# A nanobody against a Psychroflexus acyl-CoA thioester hydrolase

The starting design was a 121-residue nanobody (VHH), modeled against a largely helical patch of an acyl-CoA thioester hydrolase from Psychroflexus. All structures and binding outcomes here were computed, and none was measured. Numbering is sequential along each chain, without an antibody scheme.

Target sequence: MKAKKFTYNYQITSTDLDELNHLNNIRSIELILDAAKQHWEQLASTKLKSEFAWFLVEHHIKYKSQGFLGDQLKLVTWVENTSAIKSVRIVEVYRDDTLLTTSTTTWCLVNQATKTLSKIPPEILSLFD

Starting nanobody: EVQLVESGGGLVQAGGSLRLSCAASGRTDNIISEGWFRQAPGKERTFVARIILIGGPRYYADSVKGRFTISRDNAKNTVYLQMNSLKPEDTAIYYCAARVRLPPGKEKLYWGQGTQVTVSS

The two are predicted to dock like this:
Amino acid sequence: MKAKKFTYNYQITSTDLDELNHLNNIRSIELILDAAKQHWEQLASTKLKSEFAWFLVEHHIKYKSQGFLGDQLKLVTWVENTSAIKSVRIVEVYRDDTLLTTSTTTWCLVNQATKTLSKIPPEILSLFD
Amino acid sequence: EVQLVESGGGLVQAGGSLRLSCAASGRTDNIISEGWFRQAPGKERTFVARIILIGGPRYYADSVKGRFTISRDNAKNTVYLQMNSLKPEDTAIYYCAARVRLPPGKEKLYWGQGTQVTVSS
Repeated sequence: MKAKKFTYNYQITSTDLDELNHLNNIRSIELILDAAKQHWEQLASTKLKSEFAWFLVEHHIKYKSQGFLGDQLKLVTWVENTSAIKSVRIVEVYRDDTLLTTSTTTWCLVNQATKTLSKIPPEILSLFD
Repeated sequence: EVQLVESGGGLVQAGGSLRLSCAASGRTDNIISEGWFRQAPGKERTFVARIILIGGPRYYADSVKGRFTISRDNAKNTVYLQMNSLKPEDTAIYYCAARVRLPPGKEKLYWGQGTQVTVSS
């Protein structure tokens, strides 16, 4: 239970809103996936980034409360568990102490040269501990 | 800086097809998502399609689902909109947009100049 956590901060602007003036659901997904990407970018070597890409297999998202113009969001993310071929990531989206959205994403690793599914090597597993 | 250049617009009969392209140049390594919006005369710009680069999920406006397909060639930094079964209601200026991450915790939305699509009945 010592998952390495990553914090991603973002302020909601007018371009992020839907017609009801709430944070747009697609924007929520973009922020969540970008938080995941930035966590990977922070930890992975240039070699790993050139050799592998992550493919999103599944995304479960629960919207608990709305985001509004000007909200200062804090996204907290970590890898919750990993099998031989899949990695499960949690993202929690906060305004202050209020949880707005929870996300569970499942990813598989693709070798960029062969375009085929790869087993997740121990080198990558250890990045997130 | 990211620059976006659209191409592929034109005049087409109803039921026809067009493929729009949007080539991105400049600092493209921080693009979060790319997409297409359209603006009919006298109307507000509306969402058409979007692709999120990480993971690859695609989203479409209800009015174009099943007829339009967004895709991306990562080697060319080019996003495409394949538009099939075009209707007069699809007549608009089509804009490419890219949402780019700016450190720390900020983003910028870049727009192309637009390409006209006219669908005759």

In CDR2, I52, I54, P57 and Y59 covered a hydrophobic strip formed by target I26, I29, L33, L56 and W107, helped by framework F47. Nanobody R50 and S33 engaged target E30, and I32 rested on target D34. From CDR3, R99 formed salt bridges with target D16 and E30, R101 with D34, and E107 with R27.

Each candidate was built on, and compared with, the best design so far, called the template.

## The charged contacts and neighboring loops

Following R50->E + I54->M, the nanobody was predicted to bind far less tightly. It adopted a different pose, in which E50 hydrogen-bonded to target T46 and M54 only grazed target Q42. R50 had paired with target E30, so reversing its charge probably made the original site repulsive, though the two edits were not separated.

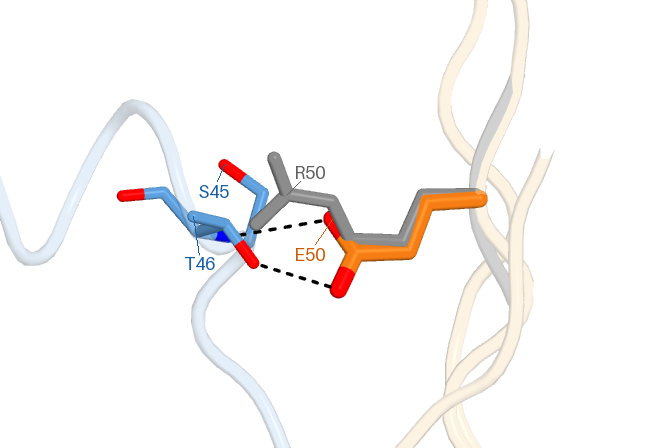
R50->E near target S45 and T46, with the old binder laid onto the new pose; close-ups show old side chains in gray, new ones in orange and target residues in blue. In every panel, a dashed line is a polar contact in that particular model; some don't hold up in repeat predictions, and the text doesn't count them.

The next candidate carried I32->K + R101->K, which appeared to impair modeled binding severely. No reliable pose emerged. In the template, both residues had touched target D34, and R101 had also leaned on target Q38. Lysine retains arginine's charge but lacks its broad hydrogen-bonding group, and it is a poor imitation of isoleucine, so either edit could have mattered.

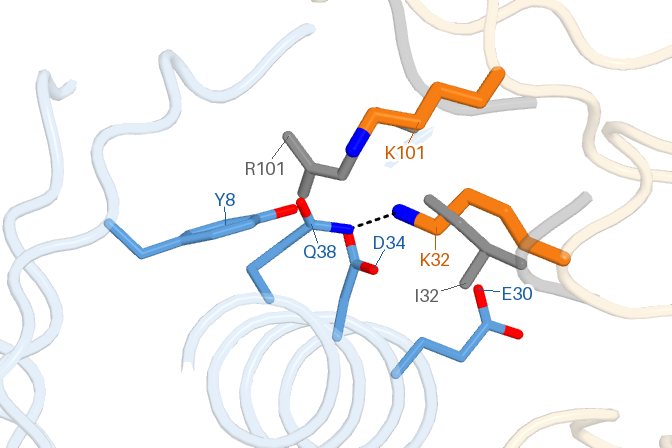
I32->K + R101->K, with target Y8, E30, D34 and Q38.

Once R99->L + R101->H were made, the predicted interaction was badly undermined. The nanobody could not be placed with confidence. Leucine is uncharged and histidine mostly so, which presumably cost CDR3 its salt bridges to target D16, E30 and D34.

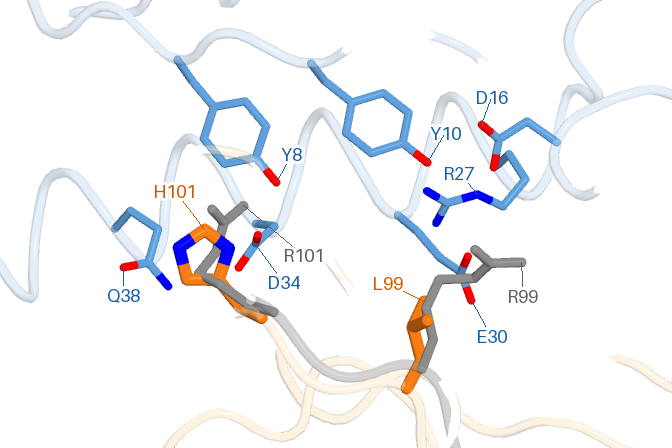
R99->L + R101->H, with target D16, R27, E30 and D34.

With R99->P + G105->R, binding was expected to be much weaker. The pose was again uncertain. Proline could not reproduce R99's salt bridges or its hydrogen bond to the backbone of target T15. Arginine also added bulk where G105 had skimmed target N9, Y10 and Q11, leaving the cause ambiguous.

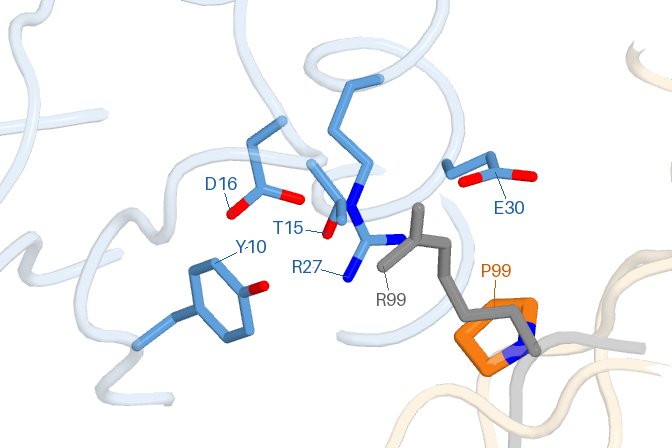
R99->P, with target T15, D16, R27 and E30.

Modeling E107->Q suggested that it enhanced binding, and this candidate became the template. E107 had paired with target R27 but also lay near the acidic target residues D16 and D34. Q107 still packed against target Y10 and now hydrogen-bonded to Y8 and R27. Relief of charge repulsion, together with these bonds, apparently outweighed the loss of its own salt bridge and the one between R99 and target E30.

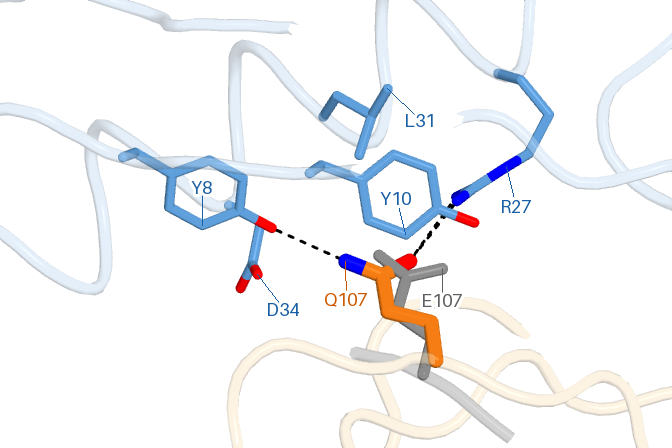
E107->Q, with target Y8, Y10, R27 and D34.

## CDR2 and the CDR3 loop

After R58->T, the predicted interaction was about the same as the template's, and the edit was not kept. Neither side chain touched the target consistently, which fit a position with little direct role.

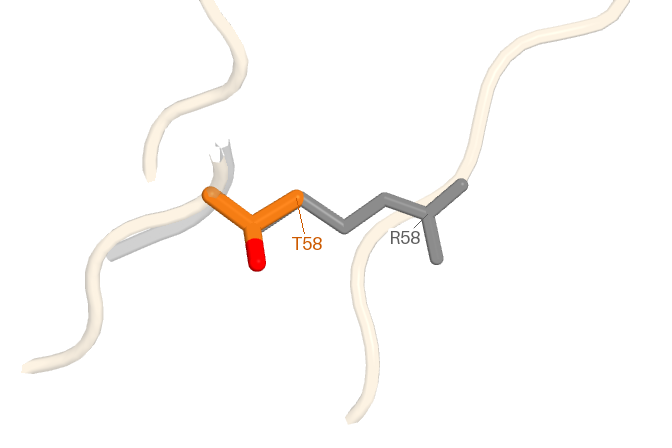
R58->T, with no target residue close enough to be drawn.

Following P57->G + R99->S, the nanobody was predicted to bind far more weakly. It had no dependable pose. P57 had sat against target L33 and L56, and glycine offered neither its ring nor its rigidity. Serine lacked the reach and charge with which R99 had held target T15 and D16. Both losses may have contributed.

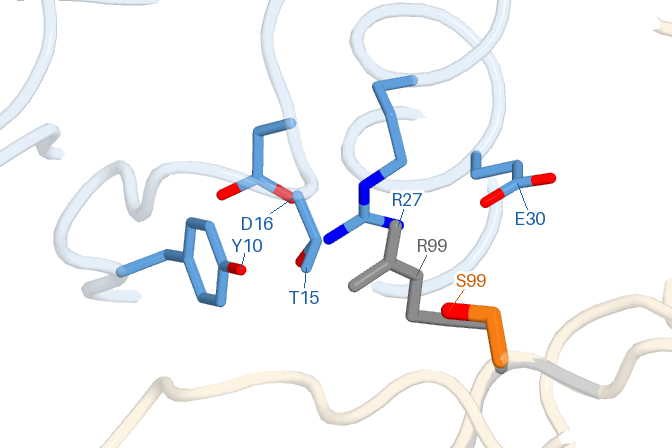
R99->S, laid onto the earlier design's pose, with target T15, D16, R27 and E30.

Next came G105->V + L109->F, which appeared to reduce computed binding sharply. The pose was unresolved. The original residues had only brushed the target, G105 at N9 and Y10 and L109 at T15, so lost contacts explained little. The larger hydrophobic side chains may have crowded the interface or reshaped CDR3.

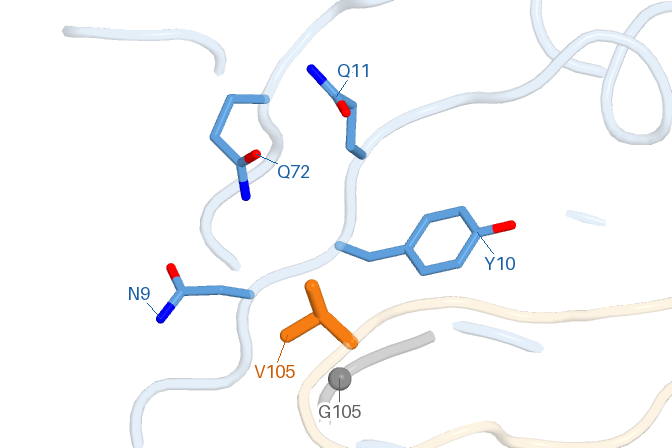
G105->V, laid onto the earlier design's pose, with target N9, Y10 and Q11.

Once G55->Q was made, the modeled interaction was weakened. G55 had lain lightly against target W54, F55, L56 and W107. Glutamine gained a hydrogen bond to the backbone of target W54 and packed against F55, but nanobody P57 lost touch with target L56. The added contacts brought no net benefit, perhaps because this turn needed glycine's flexibility.

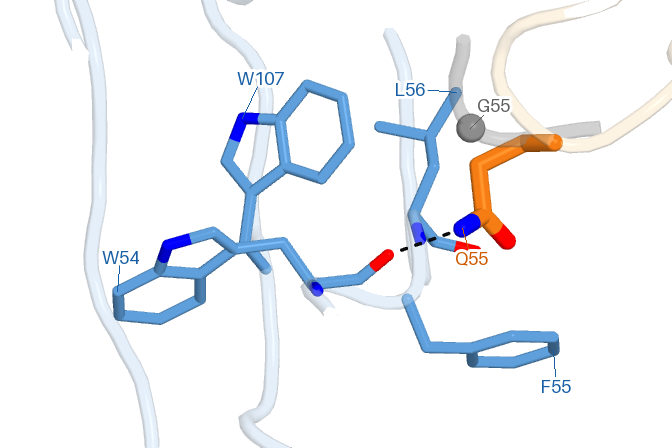
G55->Q, with target W54, F55, L56 and W107.

With I54->V + G105->N, the nanobody was predicted to bind more tightly, and both edits entered the template. Valine kept isoleucine's contacts with target L33, K37 and W107 but no longer reached D34. N105, like glycine, only skimmed target N9 and Y10, while P57 lost its contact with target L56. The contacts did not explain the gain, and neither edit could be credited alone.

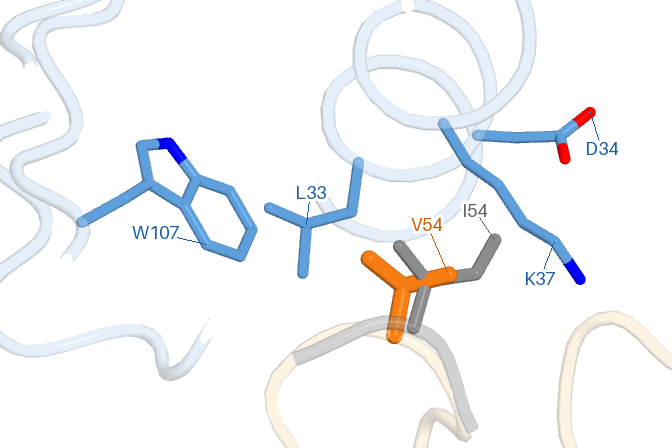
I54->V, with target L33, D34, K37 and W107.

Modeling R58->T + P104->G indicated enhanced binding, and the pair was carried forward. Neither position had a lasting target contact before or after. However, neighboring N105 now packed against target Y8 and hydrogen-bonded to the backbone of N9. Since R58->T had been neutral earlier, a plausible reading was that G104 let CDR3 settle against this strand, although P104->G was never tried alone.

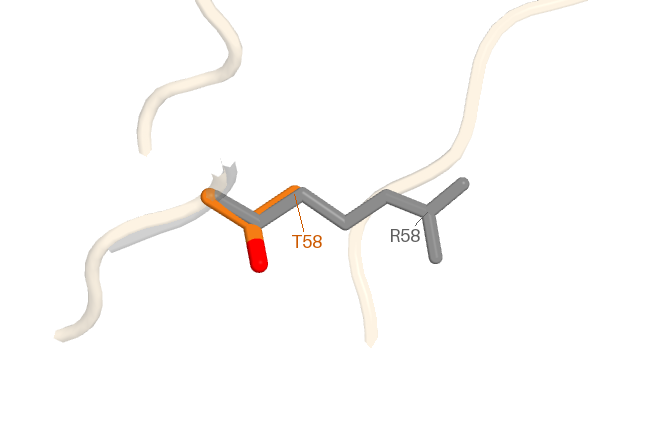
R58->T, with no target residue within drawing distance.

## Around target D34 and K37

After I32->K, the predicted interaction was greatly weakened. I32 had rested on target E30 and D34. Lysine gave up that packing, formed no salt bridge with either acid, and lay near the positive target K37 instead. Lost packing and repulsion probably both contributed, and this edit might have sufficed to spoil the earlier pairing with R101->K.

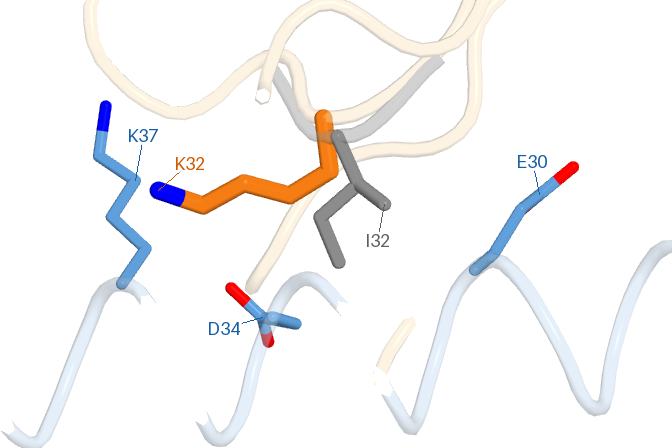
I32->K, with target E30, D34 and K37.

Following R101->S, the nanobody was expected to bind much less tightly. Serine hydrogen-bonded to target D34 and Q38 and packed against K37, removing a like-charge encounter with K37 but also the salt bridge to D34. Contacts shifted elsewhere: nanobody N30 gained a hydrogen bond to target K37, while I52 and P57 came away from target L33. Arginine's bridge therefore seemed to help seat the wider interface.

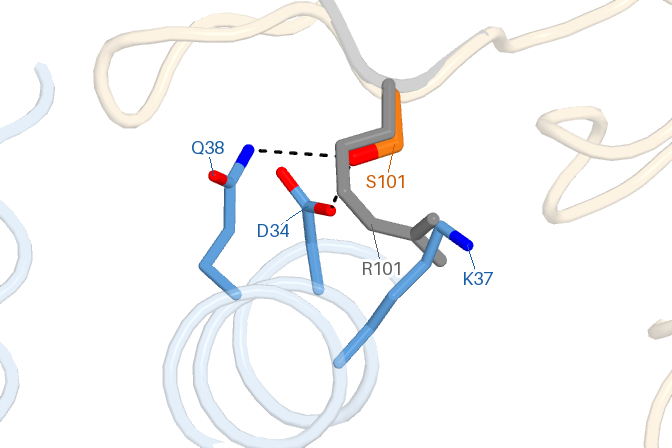
R101->S, with the old binder laid onto the new pose, beside target D34, K37 and Q38.

The following candidate carried V54->L, which appeared to impair modeled binding. Leucine retained valine's contacts with target L33, K37 and W107 and added A36. The contacts alone did not account for the decline, but a compact, beta-branched side chain may have fitted this spot better.

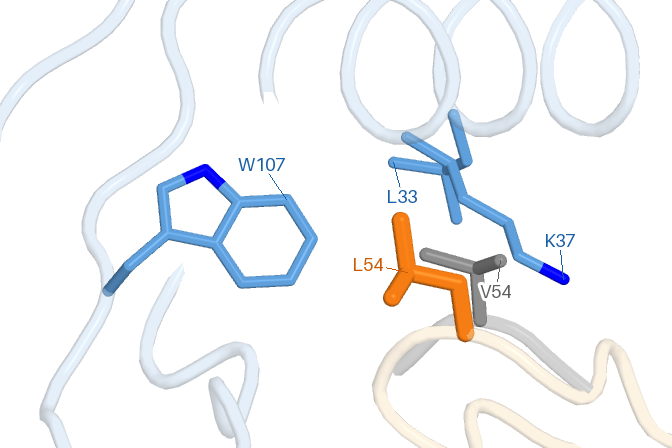
V54->L, with target L33, K37 and W107.

Once V54->W + N105->I were made, the predicted interaction was undermined. The tryptophan kept valine's partners and also reached target W40 and the target's own W54. I105 packed against target N9 but lacked asparagine's backbone hydrogen bond and its contact with Y8, and nanobody I32 left target E30. Excess bulk at 54 or lost polarity at 105 could each have been responsible.

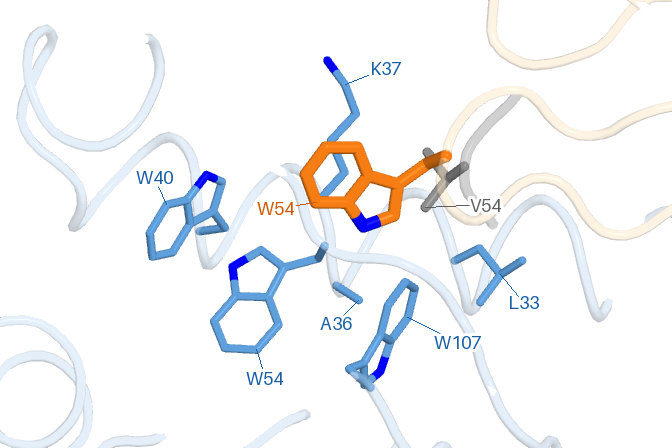
V54->W, with target L33, K37, W40, W54 and W107.

## Around target R27

With Q107->T, binding was predicted to be weaker. The shorter threonine only grazed target Y10 and R27, losing glutamine's hydrogen bonds to Y8 and R27. R99 regained its bridge to target E30, N105 bonded to target Q38 and L109 packed on target T15, while I32 left target D34. Position 107 evidently benefited from reach as well as neutrality.

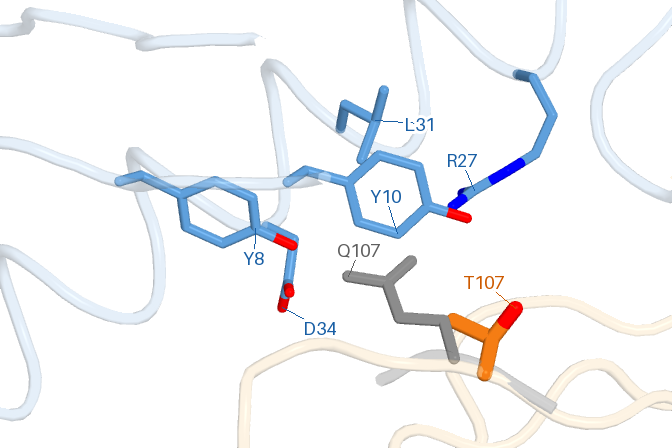
Q107->T, with target Y8, Y10 and R27.

Modeling Y59->M + R99->N pointed to severely impaired binding. Methionine kept tyrosine's contact with target I26 but lost I29. N99 hydrogen-bonded to target E30 instead of holding T15, D16 and R27, and nanobody I32 and S33 no longer packed against E30. Every candidate that replaced R99 had fared far worse, suggesting an anchoring role, although each also carried a second edit.

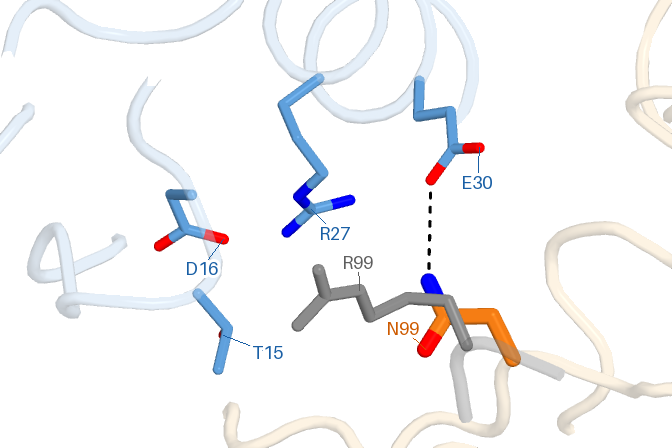
R99->N, with target T15, D16, R27 and E30.

## The resulting interface

The best design combined I54->V, R58->T, P104->G, G105->N and E107->Q. It had a confidently modeled interface and was predicted to bind far better than the start.

Final nanobody: EVQLVESGGGLVQAGGSLRLSCAASGRTDNIISEGWFRQAPGKERTFVARIILVGGPTYYADSVKGRFTISRDNAKNTVYLQMNSLKPEDTAIYYCAARVRLPGNKQKLYWGQGTQVTVSS

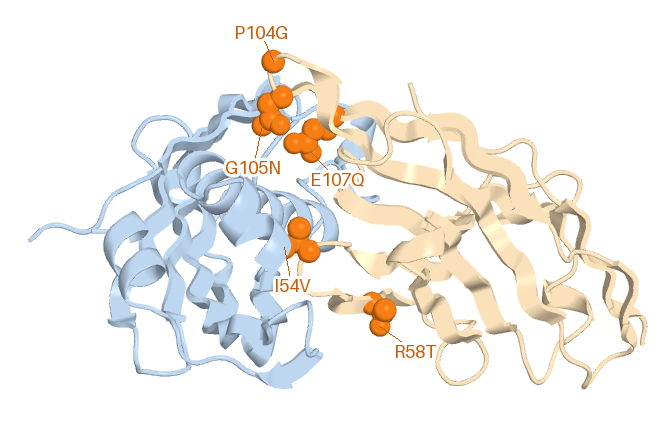
The whole final complex, with the target in pale blue, the nanobody in pale orange and side chains that differ from the start as orange spheres.

The predictions favored arginines at nanobody positions 50, 99 and 101, facing target E30, D16 and D34 respectively, although only R101 was changed in isolation. They favored hydrophobic cover of target I26, I29, L33 and W107 by F47, I52, P57, Y59 and a compact valine at 54, with glycine retained at 55 and isoleucine at 32. Along target Y8, N9, Y10 and R27, they preferred neutral amides: glutamine at 107 and asparagine at 105, the latter beside a flexible G104.

The changes to avoid, by the same predictions, were replacing those arginines, placing lysine at 32 near target K37, and using an acidic or short side chain at 107. Larger residues at 54 and 55 were also disfavored, even when they touched more of the target.